# Designing a minibinder for a PEP-CTERM protein

The binder covers a surface of exposed aromatic rings, charged side chains and polar loops on a PEP-CTERM protein-sorting domain-containing protein from Alteromonadales. It has 74 residues and meets this target with two helices and their connecting loop.

Target sequence: MKQFFLKGVIASFALAISAGANAGLIGVWGNSTPFATPIQNAGHTFVNVNSATTLEELDTLEQVWLIRRDGDADLNNYVLNGGTLVTEWSGASWAVNSMSMLEADDSFGFASRTSVTFTQEGIDLGFTTNLPNPYSNEGATEFFRSFTGIGEGVDIIATANGYNVGIAGSYGLGNVVALGWDWVDTNALNPMNQLLVNDITGLSFSPKGVPEPGTLVIFALSLIGLASRKFKR

Starting binder: SEIEDTEIAVAFFEENVEKYKRKREKVRAGGSAGTPEDPWDEGLTVEQVTQLISIYKRFLAEARAKLAKLRAAQ

A model of the two together, with the target as the first chain:
């Protein structure tokens, strides 16, 4: 009887490990230490990345989270190559302002004791699968990046206190989820952190449909960009 | 008001520039940037703290420019 229970526990642990390996790699750039356990609890593999991480290494990652940092040219190319970028607070300004990954203007915002509301577009990506809507984290929305001048190909996915605090869209072959609020400072003991991580790691982007003539031109331009990078060896 | 909110943002960014300058000196001396208020800063390197200072300085300049425009429009 005890050997039967031990074998059952070992099998369950092996399944959890296999599920984590199959769910892909999540790279965290910046204040990464708080996310290792929540990412592993969500069934994914945590990878610490930074400016020393090469493009080849980045290209193995399912998502990269840019947490309160500026990225670099390799991270920009990771997204162009089909990577998914998710930002926290100042990372949104790098993605939107510095790299122009999404057509929008960003600025700072301030609101005391507000909550984040996901739009239908945010829900369609997978937000509120685990999180309530609205979700409240008193530290998460005090200072934020807000977005205006939203381009045609950019979705508003989250709002707080009347401001657009989350936008998403494609960039090259990849996806950008620019979250402008402070979600690294959420209390590690707050169960809302785990629910947020579960939703972010579970984000889903619709595959592109049948190519249109304009889509083929965009794809060709992306290939030209990739060839140009080879000249920088 | 928008002016008052922008003044709060300027003060916040000024405070964080100075806070992270102090944290950088602590890390240079072999200490940690982590505190009970900011435990997430534990393990930051001098280079990472320097990048955070640069980010806060950039946002400070943005907030000051916004405040000047708002005051000029009064």
């Amino acid at each position: 009887m005890k050997q039967f229970f031990l074998k059952g526990v070992i099998a369950s642990f092996a399944l959890a490990i296999s599920a984590g390996a199959n769910a892909g790699l999540i790279g965290v750039w910046g204040n990464s230490t708080p996310f290792a356990t929540p990412i592993q609890n969500a069934g994914h593999t945590f990878v610490n990345v930074n400016s020393a991480t090469t493009l080849e290494e980045l290209d193995t990652l399912e998502q990269v989270w840019l947490i309160r940092r500026d990225g670099d040219a390799d991270l920009n190319n990771y997204v162009l190559n089909g990577g998914t970028l998710v930002t926290e607070w100042s990372g949104a300004s790098w993605a939107v302002n510095s790299m122009s990954m999404l057509e929008a203007d960003d600025s700072f915002g301030f609101a005391s004791r507000t909550s984040v509301t996901f739009t239908q577009e945010g829900i369609d990506l997978g937000f509120t699968t685990n999180l309530p809507n609205p979700y409240s984290n008193e530290g998460a929305t005090e200072f934020f990046r807000s977005f205006t001048g939203i381009g045609e190909g950019v979705d508003i996915i989250a709002t707080a206190n009347g401001y657009n605090v989350g936008i998403a869209g494609s960039y090259g072959l990849g996806n950008v989820v620019a979250l402008g609020w402070d979600w690294v400072d959420t209390n590690a003991l707050n169960p809302m952190n785990q629910l947020l991580v579960n939703d972010i790691t579970g984000l889903s982007f619709s595959p592109k449909g049948v190519p249109e003539p304009g889509t083929l031109v965009i794809f060709a331009l992306s290939l030209i960009g990739l060839a140009s990078r080879k000249f920088k060896r | 008001s928008e002016i008052e909110d922008t003044e709060i943002a300027v003060a916040f960014f000024e405070e964080n520039v100075e806070k992270y300058k102090r944290k950088r000196e602590k890390v240079r001396a072999g200490g940690s940037a982590g505190t009970p208020e900011d435990p997430w800063d534990e393990g930051l390197t001098v280079e990472q703290v320097t990048q955070l200072i640069s980010i806060y300085k950039r946002f400070l300049a943005e907030a000051r420019a916004k405040l000047a425009k708002l005051r000029a429009a009064q």

All structures and binding effects described here are computed, not measured. Each mutant is made from and compared with the working design, the best so far. Residues belong to the binder unless labelled as the target's.

## The helices and the aromatic surface

Q: D5 lies against target F110, F12 against target F143, and R58 pairs with target D70. What do D5->V, F12->L and R58->H do?

A: Predicted affinity decreases sharply, and no reliable bound arrangement emerges. Losing an aromatic contact and a salt bridge together may be responsible.

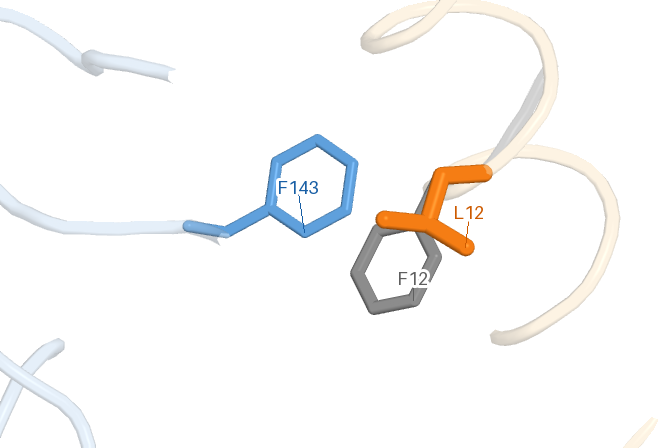
F12->L overlaid on the earlier pose near target F143, with the old side chain gray, the new orange and target residues blue. Each close-up shows one of several predicted models, with close polar atoms joined by dashes; some don't hold up in repeat predictions, and the text doesn't count them.

Q: D41 grazes target N31, I55 rests on target R69 and S90, and A63 meets target F108. What follows D41->N, I55->A and A63->R?

A: The mutant is far less likely to bind, by the model, and its placement is uncertain. Alanine may leave a gap, while arginine may crowd target F108.

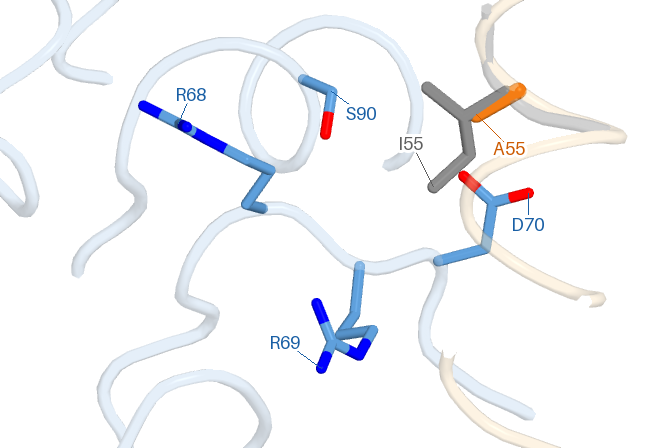
I55->A overlaid on the earlier pose near target R69 and S90.

Q: W40 covers target P34, V184 and D185, Q51 meets target R69, and Y56 meets target W89. How do W40->L, Q51->R and Y56->I fare?

A: The modelled interaction gets weaker. L40 keeps only target P34 and V184, and neither R51 nor I56 holds a partner. The aliphatic replacements probably lack the rings' reach.

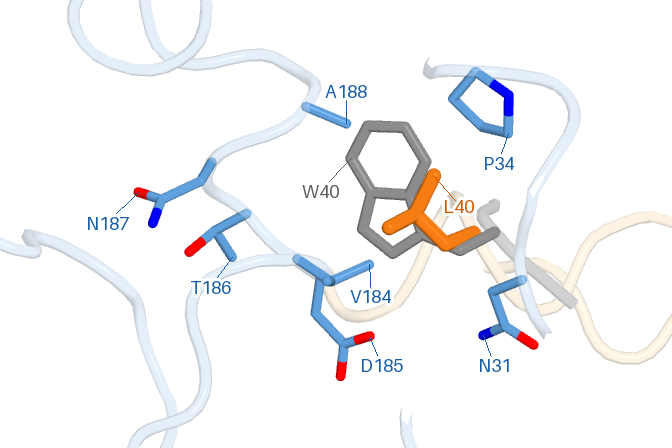
W40->L near target P34, V184 and D185.

Q: A9 touches target F108, L44 brushes target N31 and R69, and F59 nestles among target W89, S90, S93 and R145. What about A9->F, L44->K and F59->W?

A: The modelled interface deteriorates greatly. F9 adds target G109 and F110, but W59 loses target S93, and D5, W40 and I55 shed contacts. K44 approaches target R68, suggesting charge repulsion alongside crowding by the larger rings.

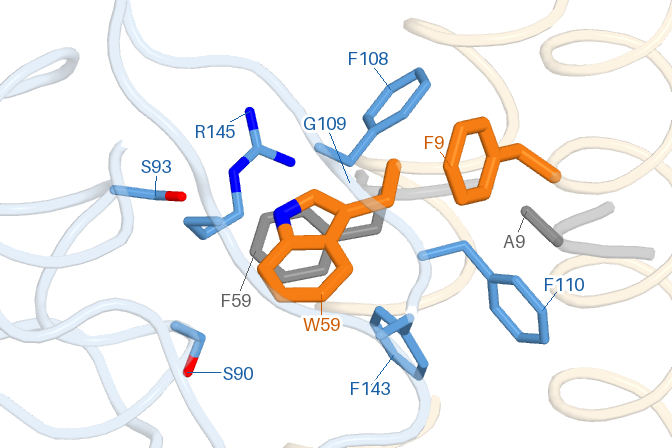
F59->W and A9->F with target S90, S93, F108, F110 and R145.

Q: D5 contacts target F110, and L52 leans on target R68 and R69. What comes of D5->Y and L52->W?

A: Predicted affinity decreases. Both rings keep those partners, while I8 shifts from target F110 to target F143, Q51 and I55 gain target D70, and W40 loses target D185. These mixed changes offer no clear explanation.

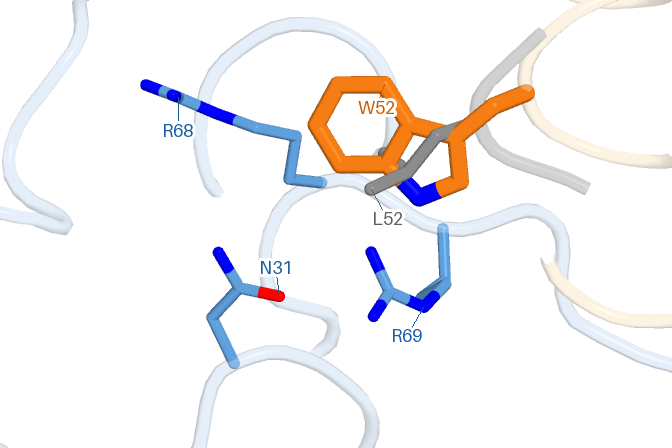
L52->W beside target R68 and R69.

Q: F12 meets target F143, while E62 touches target F108 and forms a salt bridge with target R145. What do F12->V and E62->L do?

A: They are predicted to be very harmful, leaving no dependable pose. Valine probably covers less of the target ring, and leucine cannot pair with arginine's charge.

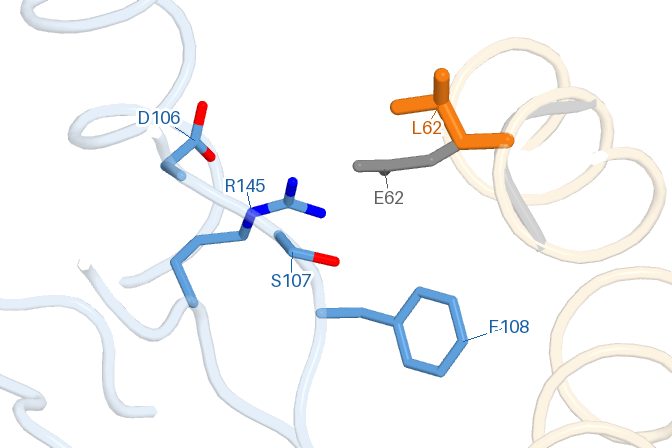
E62->L overlaid on the earlier pose near target F108 and R145.

Q: A9 sits against target F108, and I55 against target R69 and S90. How do A9->E and I55->K fare?

A: The modelled interaction gets much weaker, with no convincing placement. Both substitutions put charge into packed positions, a likely cost, particularly for lysine beside arginine.

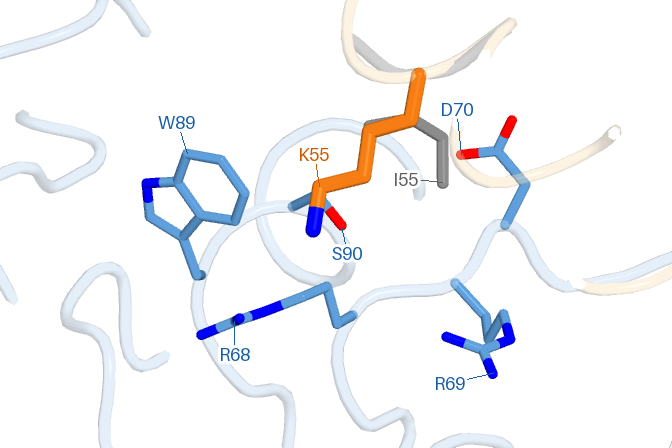
I55->K overlaid on the earlier pose near target R69 and S90.

Q: D5 touches target F110, and E62 engages target F108 and R145. What follows D5->P and E62->Q?

A: Predicted affinity decreases steeply, and the pose is unresolved. Proline may disturb the first helix, and glutamine lacks the charge for the salt bridge. Either could dominate.

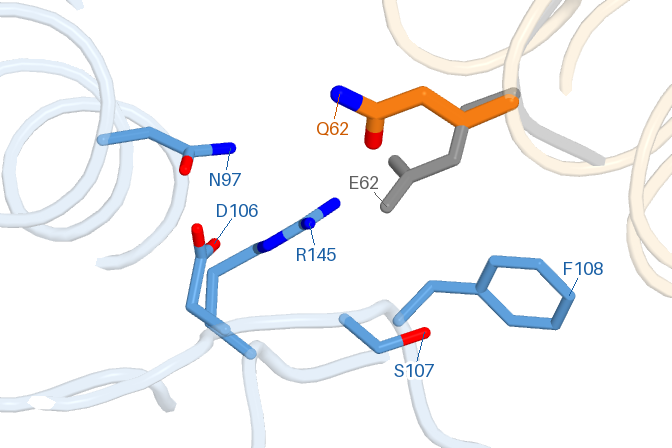
E62->Q overlaid on the earlier pose near target F108 and R145.

## The loop and the start of the second helix

Q: D41 skims target N31, L44 skims target N31 and R69, and F59 contacts target W89, S90, S93 and R145. What about D41->Q, L44->D and F59->W?

A: The modelled interface deteriorates. D44 gains a salt bridge to target R69, but W59 again loses target S93, and W40 trades target V184 and D185 for target N31. Tryptophan may fit position 59 poorly, though it is not tested alone.

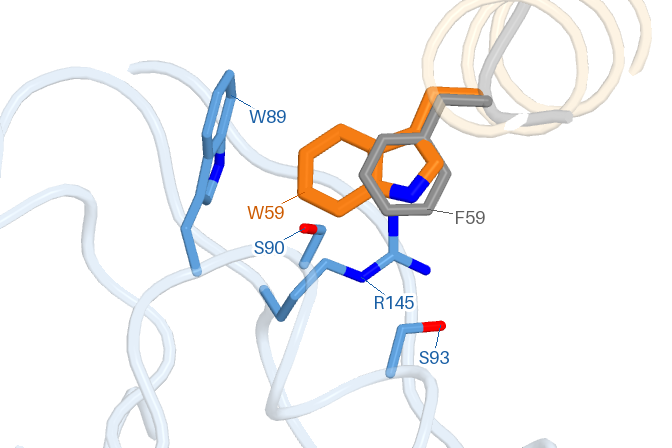
F59->W among target W89, S90, S93 and R145.

Q: F12 rests on target F143, while D41 and E47 lightly touch target N31 and S51, respectively. What do F12->G, D41->V and E47->R do?

A: By the model, binding is far less likely, and no pose is trustworthy. Glycine removes the ring and may loosen the helix, while the other substitutions remove negative charge that may suit the target's arginines.

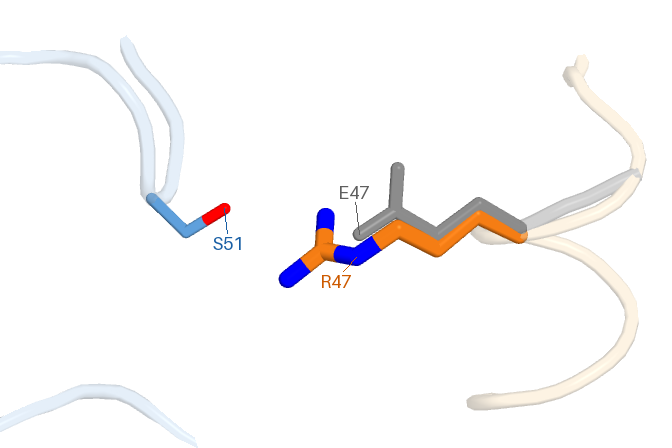
E47->R overlaid on the earlier pose near target S51.

Q: E47 brushes target S51, Q48 brushes target R69, and Q51 lies against that arginine. How do E47->I, Q48->K and Q51->P fare?

A: They are predicted to be harmless but bring no gain, and are not kept. I47 has no lasting contact, and K48 and P51 only graze the target. I55 gains target W89, perhaps compensating.

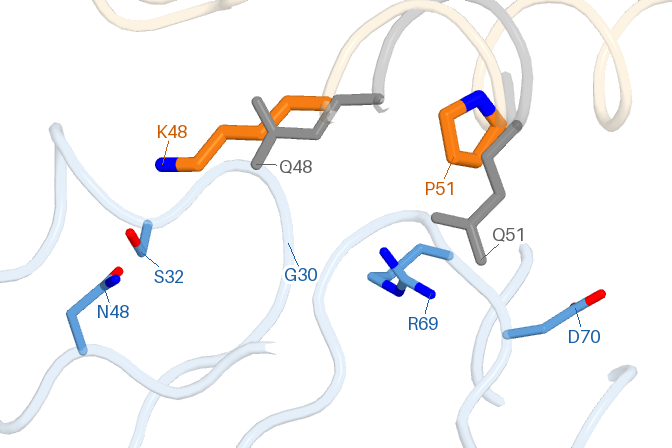
Q48->K and Q51->P with target G30, S32, N48 and R69.

Q: D5 lies on target F110, and Q51 on target R69. What comes of D5->N and Q51->N?

A: Predicted affinity increases, and this becomes the working design. Both asparagines keep those partners, and Q48 gains a hydrogen bond to the backbone of target G30. The shorter amide at 51 may seat the helix better, though N5 could also contribute.

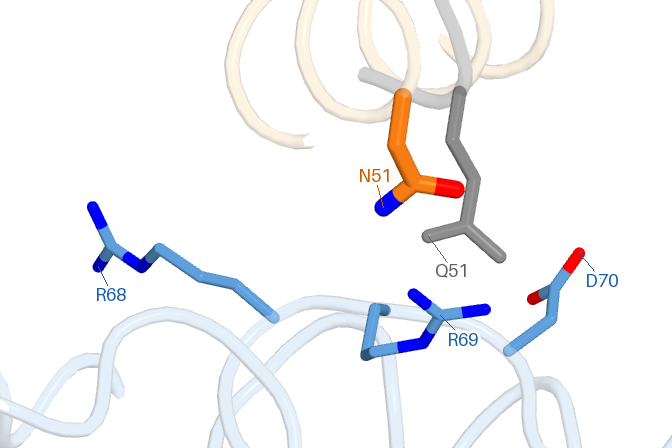
Q51->N beside target R68, R69 and D70.

Q: A11 and S32 have no stable target contact, and Q48 hydrogen-bonds to target G30. What follows A11->E, S32->D and Q48->D?

A: The modelled interface improves greatly, and all three join the working design. D48 forms a salt bridge with target R69, while E11 and D32 remain without partners. F13 gains target F108 and F143, and E42 gains target T33, although T6 and I8 lose contacts. The bridge is a plausible cause, but added negative charge may also help at a distance.

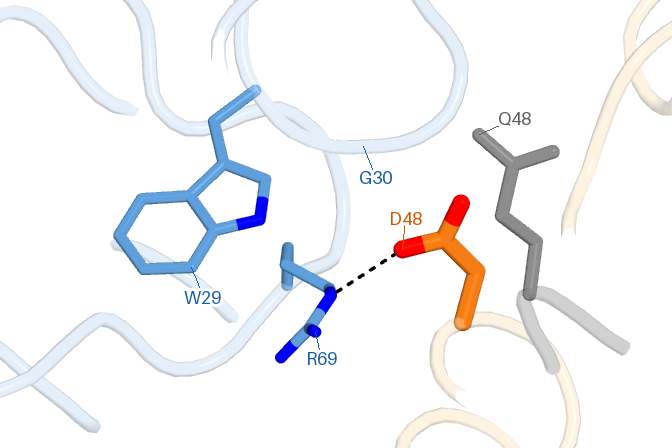
Q48->D near target W29, G30 and R69.

## The loop and the flanking contacts

Q: F13 touches target F108 and F143, W40 meets target N31 and D185, and D48 pairs with target R69. What do F13->Y, W40->M and D48->K do?

A: The modelled interaction gets much weaker. M40 keeps its partners and adds target P34 and V184, but Y13 and K48 make only glancing contacts, and D41 and E42 lose hydrogen bonds. K48 is tolerated in an earlier mutant, so any cost here probably reflects the lost salt bridge, alongside poorer ring packing at 13.

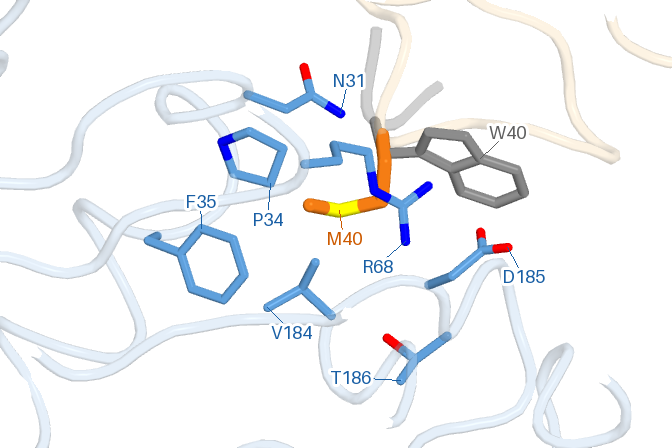
W40->M near target N31, P34, V184 and D185.

Q: N5 meets target F110, W40 meets target N31 and D185, and S54 skims target D70. What about N5->W, W40->Y and S54->R?

A: Predicted affinity is essentially unchanged, and the working design stays. All three keep their partners, and Y40 adds target V184. Its hydrogen bond to target N31 uses the binder's backbone, which may explain the tolerance.

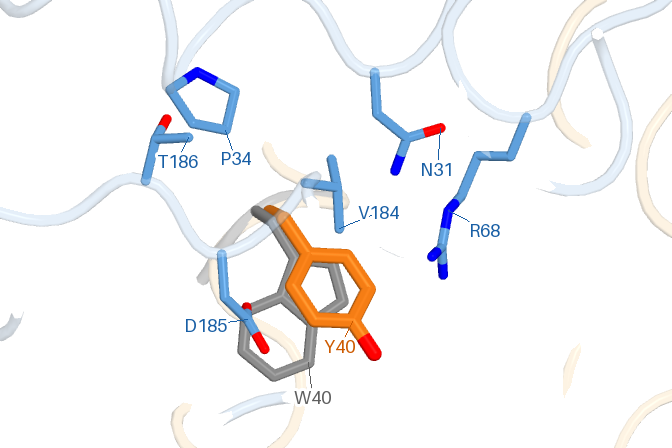
W40->Y near target N31, V184 and D185.

Q: E42 lies against target T33 and hydrogen-bonds to it through its backbone, while L44 rests on target N31. How do E42->Q and L44->D fare?

A: The pair is predicted to be harmful. D44 bridges to target R69, but N51 loses that arginine, Q42 disengages, and D41 loses its hydrogen bond to target N31. The new bridge may compete with the existing network.

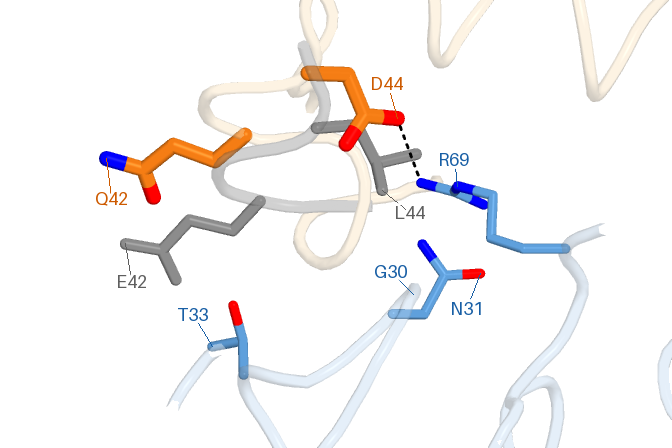
L44->D and E42->Q with target N31, T33 and R69.

## The whole interface

The best design carries D5->N, A11->E, S32->D, Q48->D and Q51->N. Its modelled interaction is far stronger than the starting binder's, and its interface is predicted with confidence.

Final binder: SEIENTEIAVEFFEENVEKYKRKREKVRAGGDAGTPEDPWDEGLTVEDVTNLISIYKRFLAEARAKLAKLRAAQ

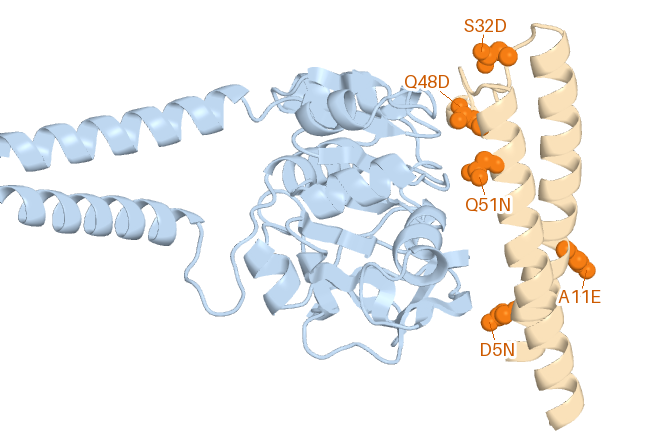
The final complex, with the target pale blue, the binder pale orange and the changed side chains as orange spheres.

Because the substitutions come in groups, individual preferences are inferences. The predictions favor a small A9 and phenylalanines at 12 and 13 against target F108 and F143. They favor hydrophobic I55, Y56 and F59 around target W89 and S90.

Around this core, they favor complementary charges: D48 with target R69, R58 with target D70, and E62 with target R145. A short amide at 51 hydrogen-bonds to target R69 and D70, while loop residues 40 to 42 hold target N31 and T33. Position 5 appears to accept asparagine or tryptophan, and position 40 tryptophan or tyrosine.

The predictions disfavor shrinking F12 or I55, enlarging A9 or F59, putting charge into the core, neutralizing E62, and adding a salt bridge at the expense of neighboring contacts.